The binder, an antibody Fv, covered a face of the β-sheet of bacterial small ribosomal subunit protein bS6, along with a neighbouring loop and the C-terminal tail. This surface mixed exposed aliphatic and aromatic side chains with charged ones.

Target: MALFEHVLLLKQDLSSTDLSSELKNHEDTLKELHGNVVYKESWGLRNLAYPIKENKKAFYEFMNIEMPQENISQLNSKLNLNENVIRYLSIKVKSFGETPTLMNREKE

Starting Fv: VH: QVQLVQSGAEVKKPGASVKVSCKASGYTEGFNLINWVRQAPGQGLEWIGVILTALEEPWLDQKFKDRVTITVDKSTSTAYMELSSLRSEDTAVYYCARQRVQHYYFPYWGQGTLVTVSS VL: EIVLTQSPATLSLSPGERATLSCRASESVPPPPNGAFNWFQQKPGQPPKLLIHAASKLASGVPSRFSGSGSGTDFTLTISSLEPEDFAVYFCQQLQPTTSTFGGGTKVEIK

A model of the two together, with the target as the first chain:
Amino acid sequence: MALFEHVLLLKQDLSSTDLSSELKNHEDTLKELHGNVVYKESWGLRNLAYPIKENKKAFYEFMNIEMPQENISQLNSKLNLNENVIRYLSIKVKSFGETPTLMNREKE
Amino acid sequence: QVQLVQSGAEVKKPGASVKVSCKASGYTEGFNLINWVRQAPGQGLEWIGVILTALEEPWLDQKFKDRVTITVDKSTSTAYMELSSLRSEDTAVYYCARQRVQHYYFPYWGQGTLVTVSS
Amino acid sequence: EIVLTQSPATLSLSPGERATLSCRASESVPPPPNGAFNWFQQKPGQPPKLLIHAASKLASGVPSRFSGSGSGTDFTLTISSLEPEDFAVYFCQQLQPTTSTFGGGTKVEIK
């Protein structure tokens, strides 16, 4: 099991229901790949420095995840096929940092 | 050990632009922010803006929004701050400072870059 | 924007004396996780060095003679017994997710 700090950027026009469904589907995908979500927080709808797939804003979703490192390529393949995910990044860490992060928007 | 190394001092004329670099080296974990702060001679510190480096997403103080561009080159681990339409009051030492998104403080600072704007 | 006012502007003391530095905010500074209040030391020709974060927590490697206190709008940095290396300028900072401001500084100089 490896630890990752993980961010999804999702299309700006998703409803709150669609956003919740996408996050649920993502958690289910991680379980299928023998991982899980340890912590999640929303960073909110934010302006992008440049448009991505015609979006000027994106929903930023931050997660602490654990999964077998060899399964990252399969996760990325599924994310690349998801039309609602416009960008993603995973950074391997030795230990999770403190939460919430300073980017957290759920408390507002 | 995190180290931030900034580009050398610059002398500019009013109306010109300057681009200061901040190269990061050493171990850093997770999602990081690079802040830019300046200090005019004999004055206090003034926050300019910040960039979330892995996602290339900047935020700027409104005072600087029209004149500052903050970018990063992820392949070289180098952040940049460009200030345009320089005035004599932009004469200052410009610092970069690194923080992790979980930290509410700036533990690592560059050595500073003196920018002098004179006729 | 939260304006930080430091006092006094200059503090003239001898080694071994106690230094008390004040920083007042124009609005209440949110505590973690919504914001933070920090203290920095700066010597000539050097970048600022973090001393205190979250109002009262010592940064790594900072001697225990440094302490911070306060909340809301009133914050204090105390140096219990000044050492020769403590004669420097001290800045307070408030930090929020995408903005920050600093105080004007207090110079601690040798008498």

All structures and effects on binding were computed, so they are presumably sensible estimates, but none was measured. Numbering is sequential along each chain, and residues without a heavy-chain or light-chain label belong to the target.

Predicted binding after heavy-chain A54I remained comparable to that of the starting design, which stayed the current lead. Alanine had only grazed Arg87, Leu89 and Ile91, whereas isoleucine rested against Leu89. There was apparently room for more bulk but little reward for it.

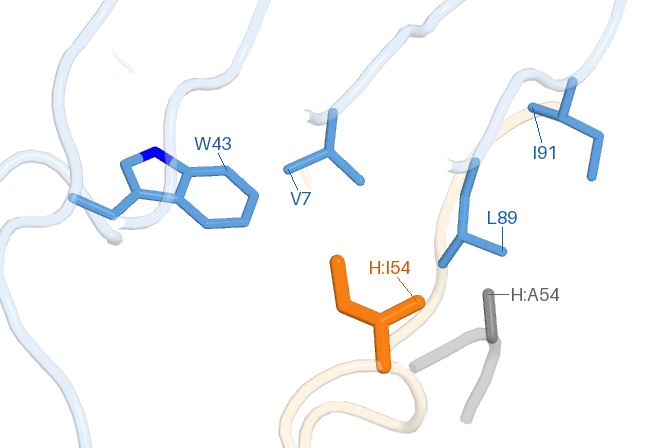
Heavy-chain A54I beside Leu89 and Ile91, with the old side chain gray, the new one orange and target residues blue. In every panel, a dashed line is a polar contact in that particular model; the text counts only contacts that most of the models share.

With heavy-chain Q102N swapped in, the Fv ended up a weaker predicted binder. Glutamine had hydrogen-bonded to Glu5 and lain against Gly97, Glu98 and Thr101. Asparagine bonded to the Glu98 backbone but lost Glu5 and Thr101, perhaps offering too little surface for packing.

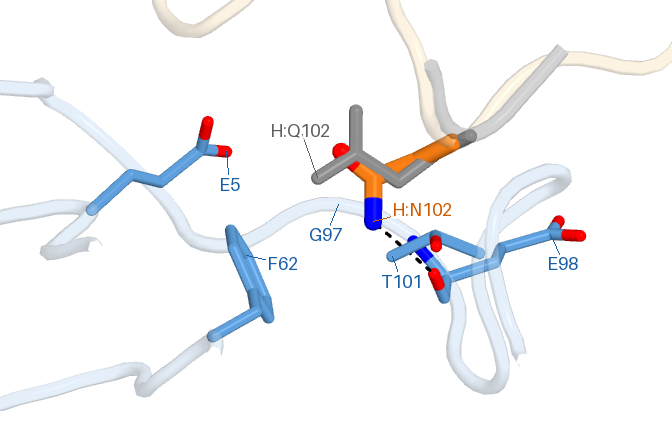
Heavy-chain Q102N among Glu5, Gly97, Glu98 and Thr101.

The prediction for heavy-chain E29I+R100N was severely impaired binding, with no reliable placement on the target. The glutamate had touched Val93 and Lys94 and hydrogen-bonded to the backbone of Lys94 and Ser95, while the arginine had formed a salt bridge with Glu5. Both polar anchors went at once, so their costs could not be separated.

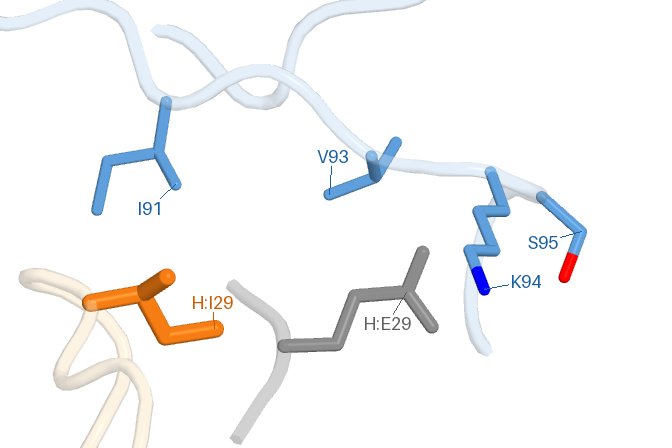
Heavy-chain E29I, overlaid on the earlier pose, near Val93, Lys94 and Ser95.

Heavy-chain L52R, compared with the current lead, produced far looser modelled binding. Leucine had leaned on Trp43, and the mutant found no dependable orientation. A long, charged side chain probably suited this hydrophobic contact poorly, especially with Arg46 nearby.

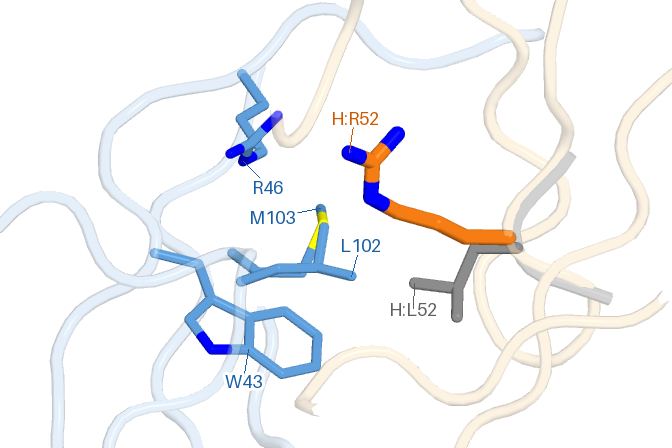
Heavy-chain L52R, overlaid on the earlier pose, near Trp43 and Arg46.

Computed binding after heavy-chain Y104W stayed about level, and the substitution was not kept. Tyrosine had hydrogen-bonded to the backbone of Thr101 and Leu102. Tryptophan bonded to that of Pro100 instead and covered more of the tail, but contacts lost elsewhere, including those with Arg87 and Leu48, may have offset this.

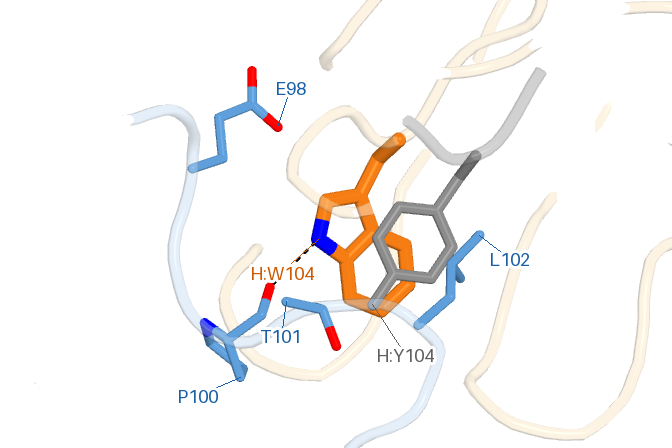
Heavy-chain Y104W with Glu98, Pro100, Thr101 and Leu102.

Swapping in heavy-chain L55W+E57W left a much weaker predicted binder. The first tryptophan kept Val7 and Tyr60 and reached Leu9, but gave up the leucine's contact with Leu89 and its backbone hydrogen bond to Arg87. The second traded the glutamate's hold on Leu48 and the Ala49 backbone for packing around Arg46 and Asn47. The large rings seemed poor compensation for those hydrogen bonds.

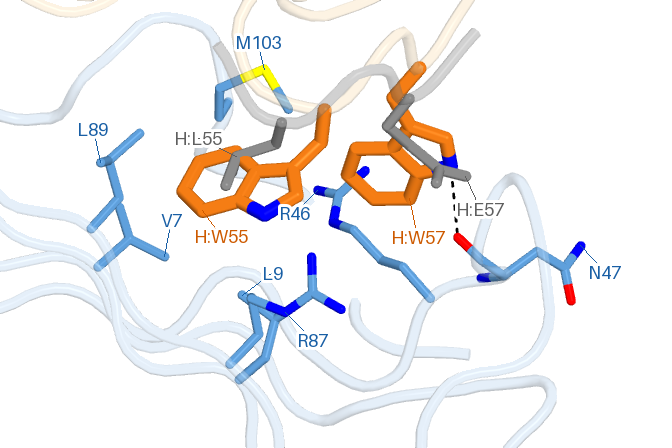
Heavy-chain L55W+E57W with Val7, Leu9, Arg46, Asn47, Arg87 and Leu89.

Modelling heavy-chain E29L gave greatly impaired binding. Glutamate had gripped the loop from Val93 to Ser95, while leucine made no lasting contact with the target. This single substitution suggested that the loop's backbone needed a hydrogen-bond acceptor, which a hydrocarbon side chain could not supply.

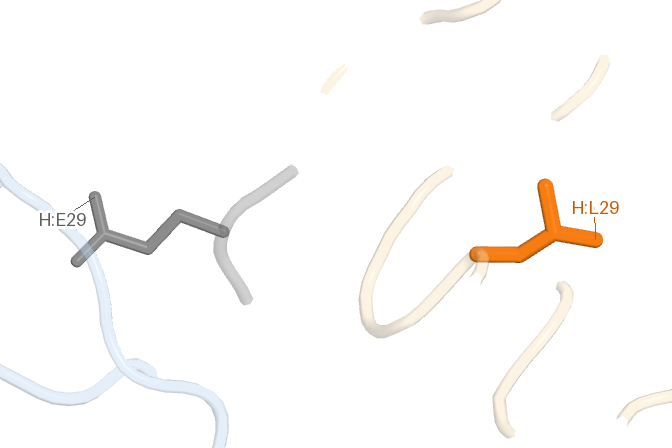
Heavy-chain E29L, with the old binder overlaid on the new pose and no target residue close enough to draw.

Relative to the current lead, heavy-chain G30L+H103Y produced far looser predicted binding and no trustworthy pose. Glycine had sat just within reach of Glu5, Ile91 and Val93, and histidine had brushed Leu102. The new leucine may have crowded the sheet, although this pair did not isolate the cause.

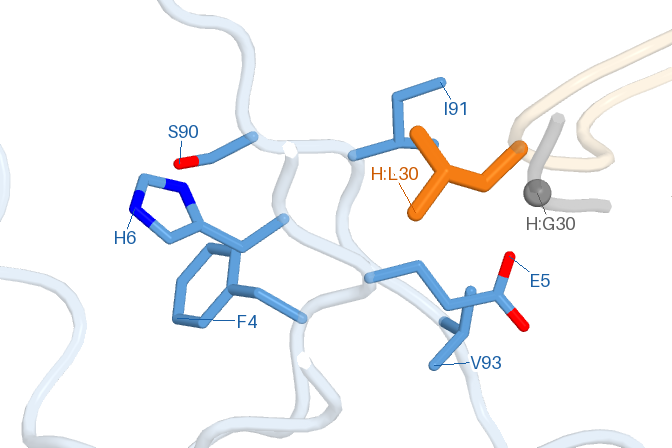
Heavy-chain G30L, overlaid on the earlier pose, near Glu5, Ile91 and Val93.

Expected binding after heavy-chain E29N+H103Y deteriorated. Asparagine retained Val93 but lost the glutamate's hydrogen bonds to the Lys94 and Ser95 backbone, while tyrosine settled against Glu98. The shorter, neutral asparagine was the likelier culprit, given the other mutants at that position.

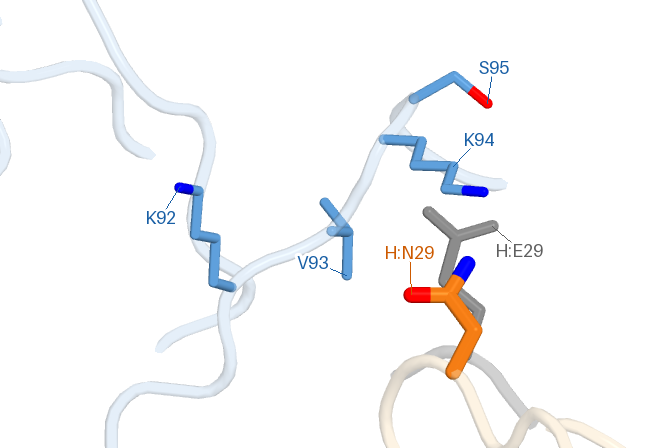
Heavy-chain E29N beside Val93, Lys94 and Ser95.

With light-chain P33S swapped in, the Fv ended up a stronger predicted binder and became the current lead. Proline had rested on Pro100, whereas serine only skimmed Thr99, so local contacts did not explain the gain. Removing the rigid ring may have let the loop settle differently.

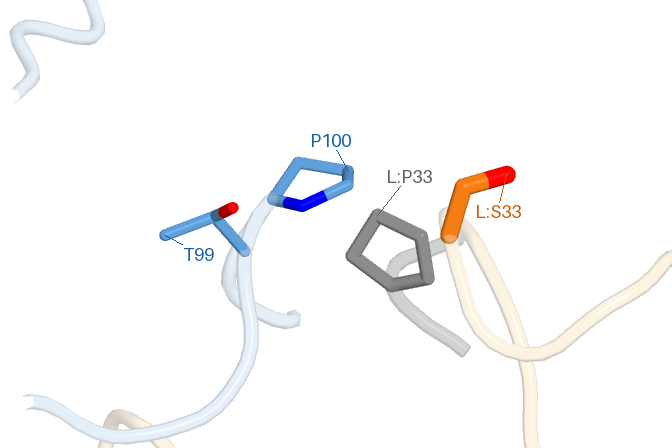
Light-chain P33S near Thr99 and Pro100, with the old binder overlaid on the new pose.

The prediction for heavy-chain Q102L + light-chain P31E was improved binding, and both were carried forward. In the current lead, glutamine had hydrogen-bonded to Asn64 and the backbone of Gly97 and Glu98. Leucine instead nestled against Tyr39 and Phe62 as the pose shifted, and the Fv regained hydrogen bonds to Arg87 and Ala49. A nonpolar side chain plausibly suited those aromatic rings. Neither proline nor glutamate at light-chain position 31 held a steady contact, but an indirect contribution remained possible.

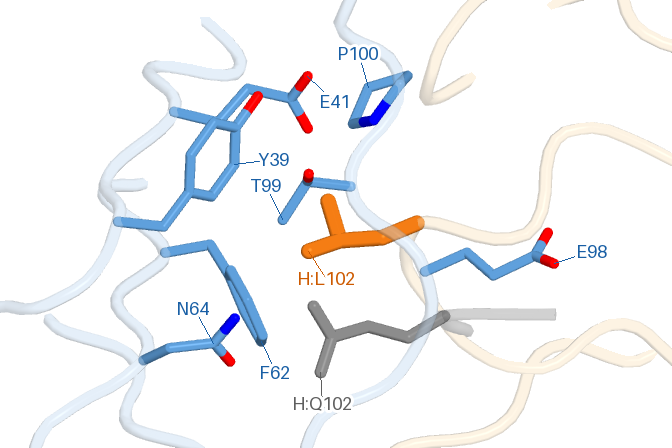
Heavy-chain Q102L among Tyr39, Glu41, Phe62 and Asn64.

Heavy-chain G30D, set against this new lead, produced far looser computed binding, and the complex could not be placed with confidence. Glycine had lain close to Glu5, Ile91 and Val93. Aspartate may have repelled Glu5, but lack of room or a need for glycine's backbone flexibility would also fit the earlier leucine mutant.

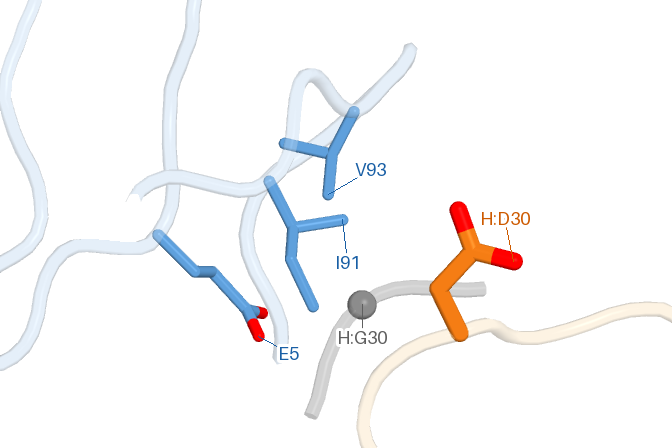
Heavy-chain G30D, overlaid on the earlier pose, near Glu5, Ile91 and Val93.

Predicted binding after heavy-chain L55W alone deteriorated sharply. Leucine had fitted against Val7, Arg87 and Leu89, its backbone hydrogen-bonding to Arg87. Tryptophan kept only the packing against Arg87, and the pose moved, parting heavy-chain Trp59 from Trp43 and Arg46. The ring was probably too large for this spot.

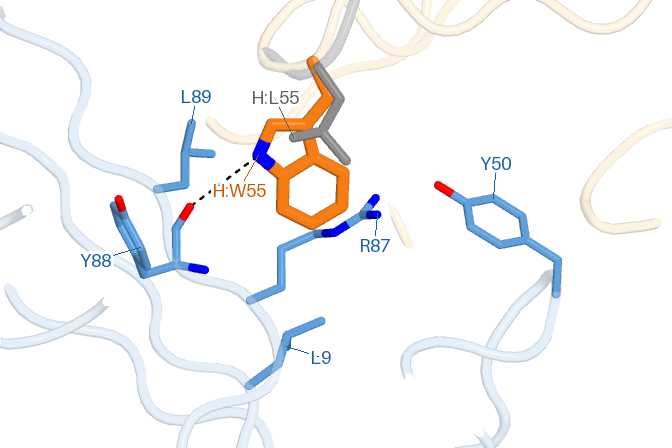
Heavy-chain L55W near Arg87 and Leu89, with the old binder overlaid on the new pose.

Swapping in heavy-chain F31W made a much weaker predicted binder, with no settled pose. Phenylalanine had filled a patch formed by Glu5, His6, Val7, Phe62, Leu89 and Ile91, with its backbone hydrogen-bonded to Glu5. So snug a site presumably could not accommodate an indole.

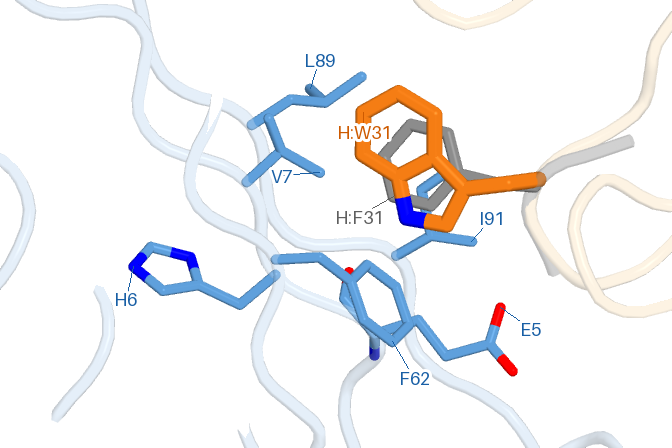
Heavy-chain F31W among Glu5, Val7, Phe62, Leu89 and Ile91.

Modelling light-chain F37L gave improved binding, and the substitution was kept. Neither side chain touched the target consistently. However, light-chain Asn34 gained hydrogen bonds with Glu41 and the Ser42 backbone, while heavy-chain His103 and heavy-chain Tyr105 lost theirs with Glu98. The smaller residue may have acted by repositioning the light-chain loop.

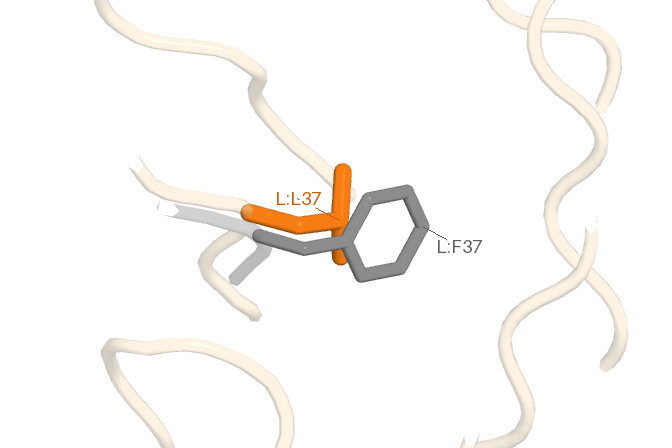
Light-chain F37L, with no target residue close enough to draw.

The best design combined heavy-chain Q102L with light-chain P31E+P33S+F37L. It was predicted to bind far better than the starting Fv, through a confidently modelled interface.

Final Fv: VH: QVQLVQSGAEVKKPGASVKVSCKASGYTEGFNLINWVRQAPGQGLEWIGVILTALEEPWLDQKFKDRVTITVDKSTSTAYMELSSLRSEDTAVYYCARQRVLHYYFPYWGQGTLVTVSS VL: EIVLTQSPATLSLSPGERATLSCRASESVPEPSNGALNWFQQKPGQPPKLLIHAASKLASGVPSRFSGSGSGTDFTLTISSLEPEDFAVYFCQQLQPTTSTFGGGTKVEIK

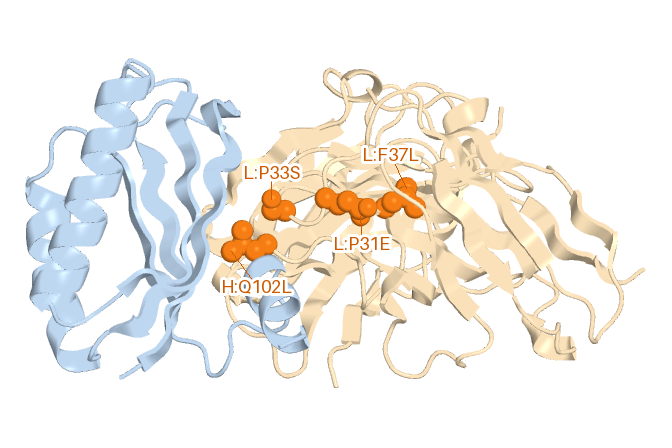
The final complex, with the target pale blue, the binder pale orange and the side chains that differ from the start as orange spheres.

Overall, the predictions favored closely fitting hydrophobic side chains on the sheet: heavy-chain Phe31 in the patch around Val7 and Ile91, heavy-chain Leu55 against Arg87 and Leu89, and probably heavy-chain Leu102 against Tyr39 and Phe62. They also favored heavy-chain Glu29 as a hydrogen-bond acceptor for the Lys94 backbone. The final interface further relied on heavy-chain Arg100 paired with Glu5, heavy-chain Glu57 at the Ala49 backbone and heavy-chain Trp59 on Trp43, though none of these was varied alone. Serine at light-chain position 33 and leucine at light-chain position 37 were preferred despite little direct contact. The changes to avoid, by these predictions, were tryptophan at heavy-chain positions 31 or 55, a larger residue in place of heavy-chain Gly30, arginine at heavy-chain position 52, asparagine at heavy-chain position 102 and a hydrophobic replacement for heavy-chain Glu29.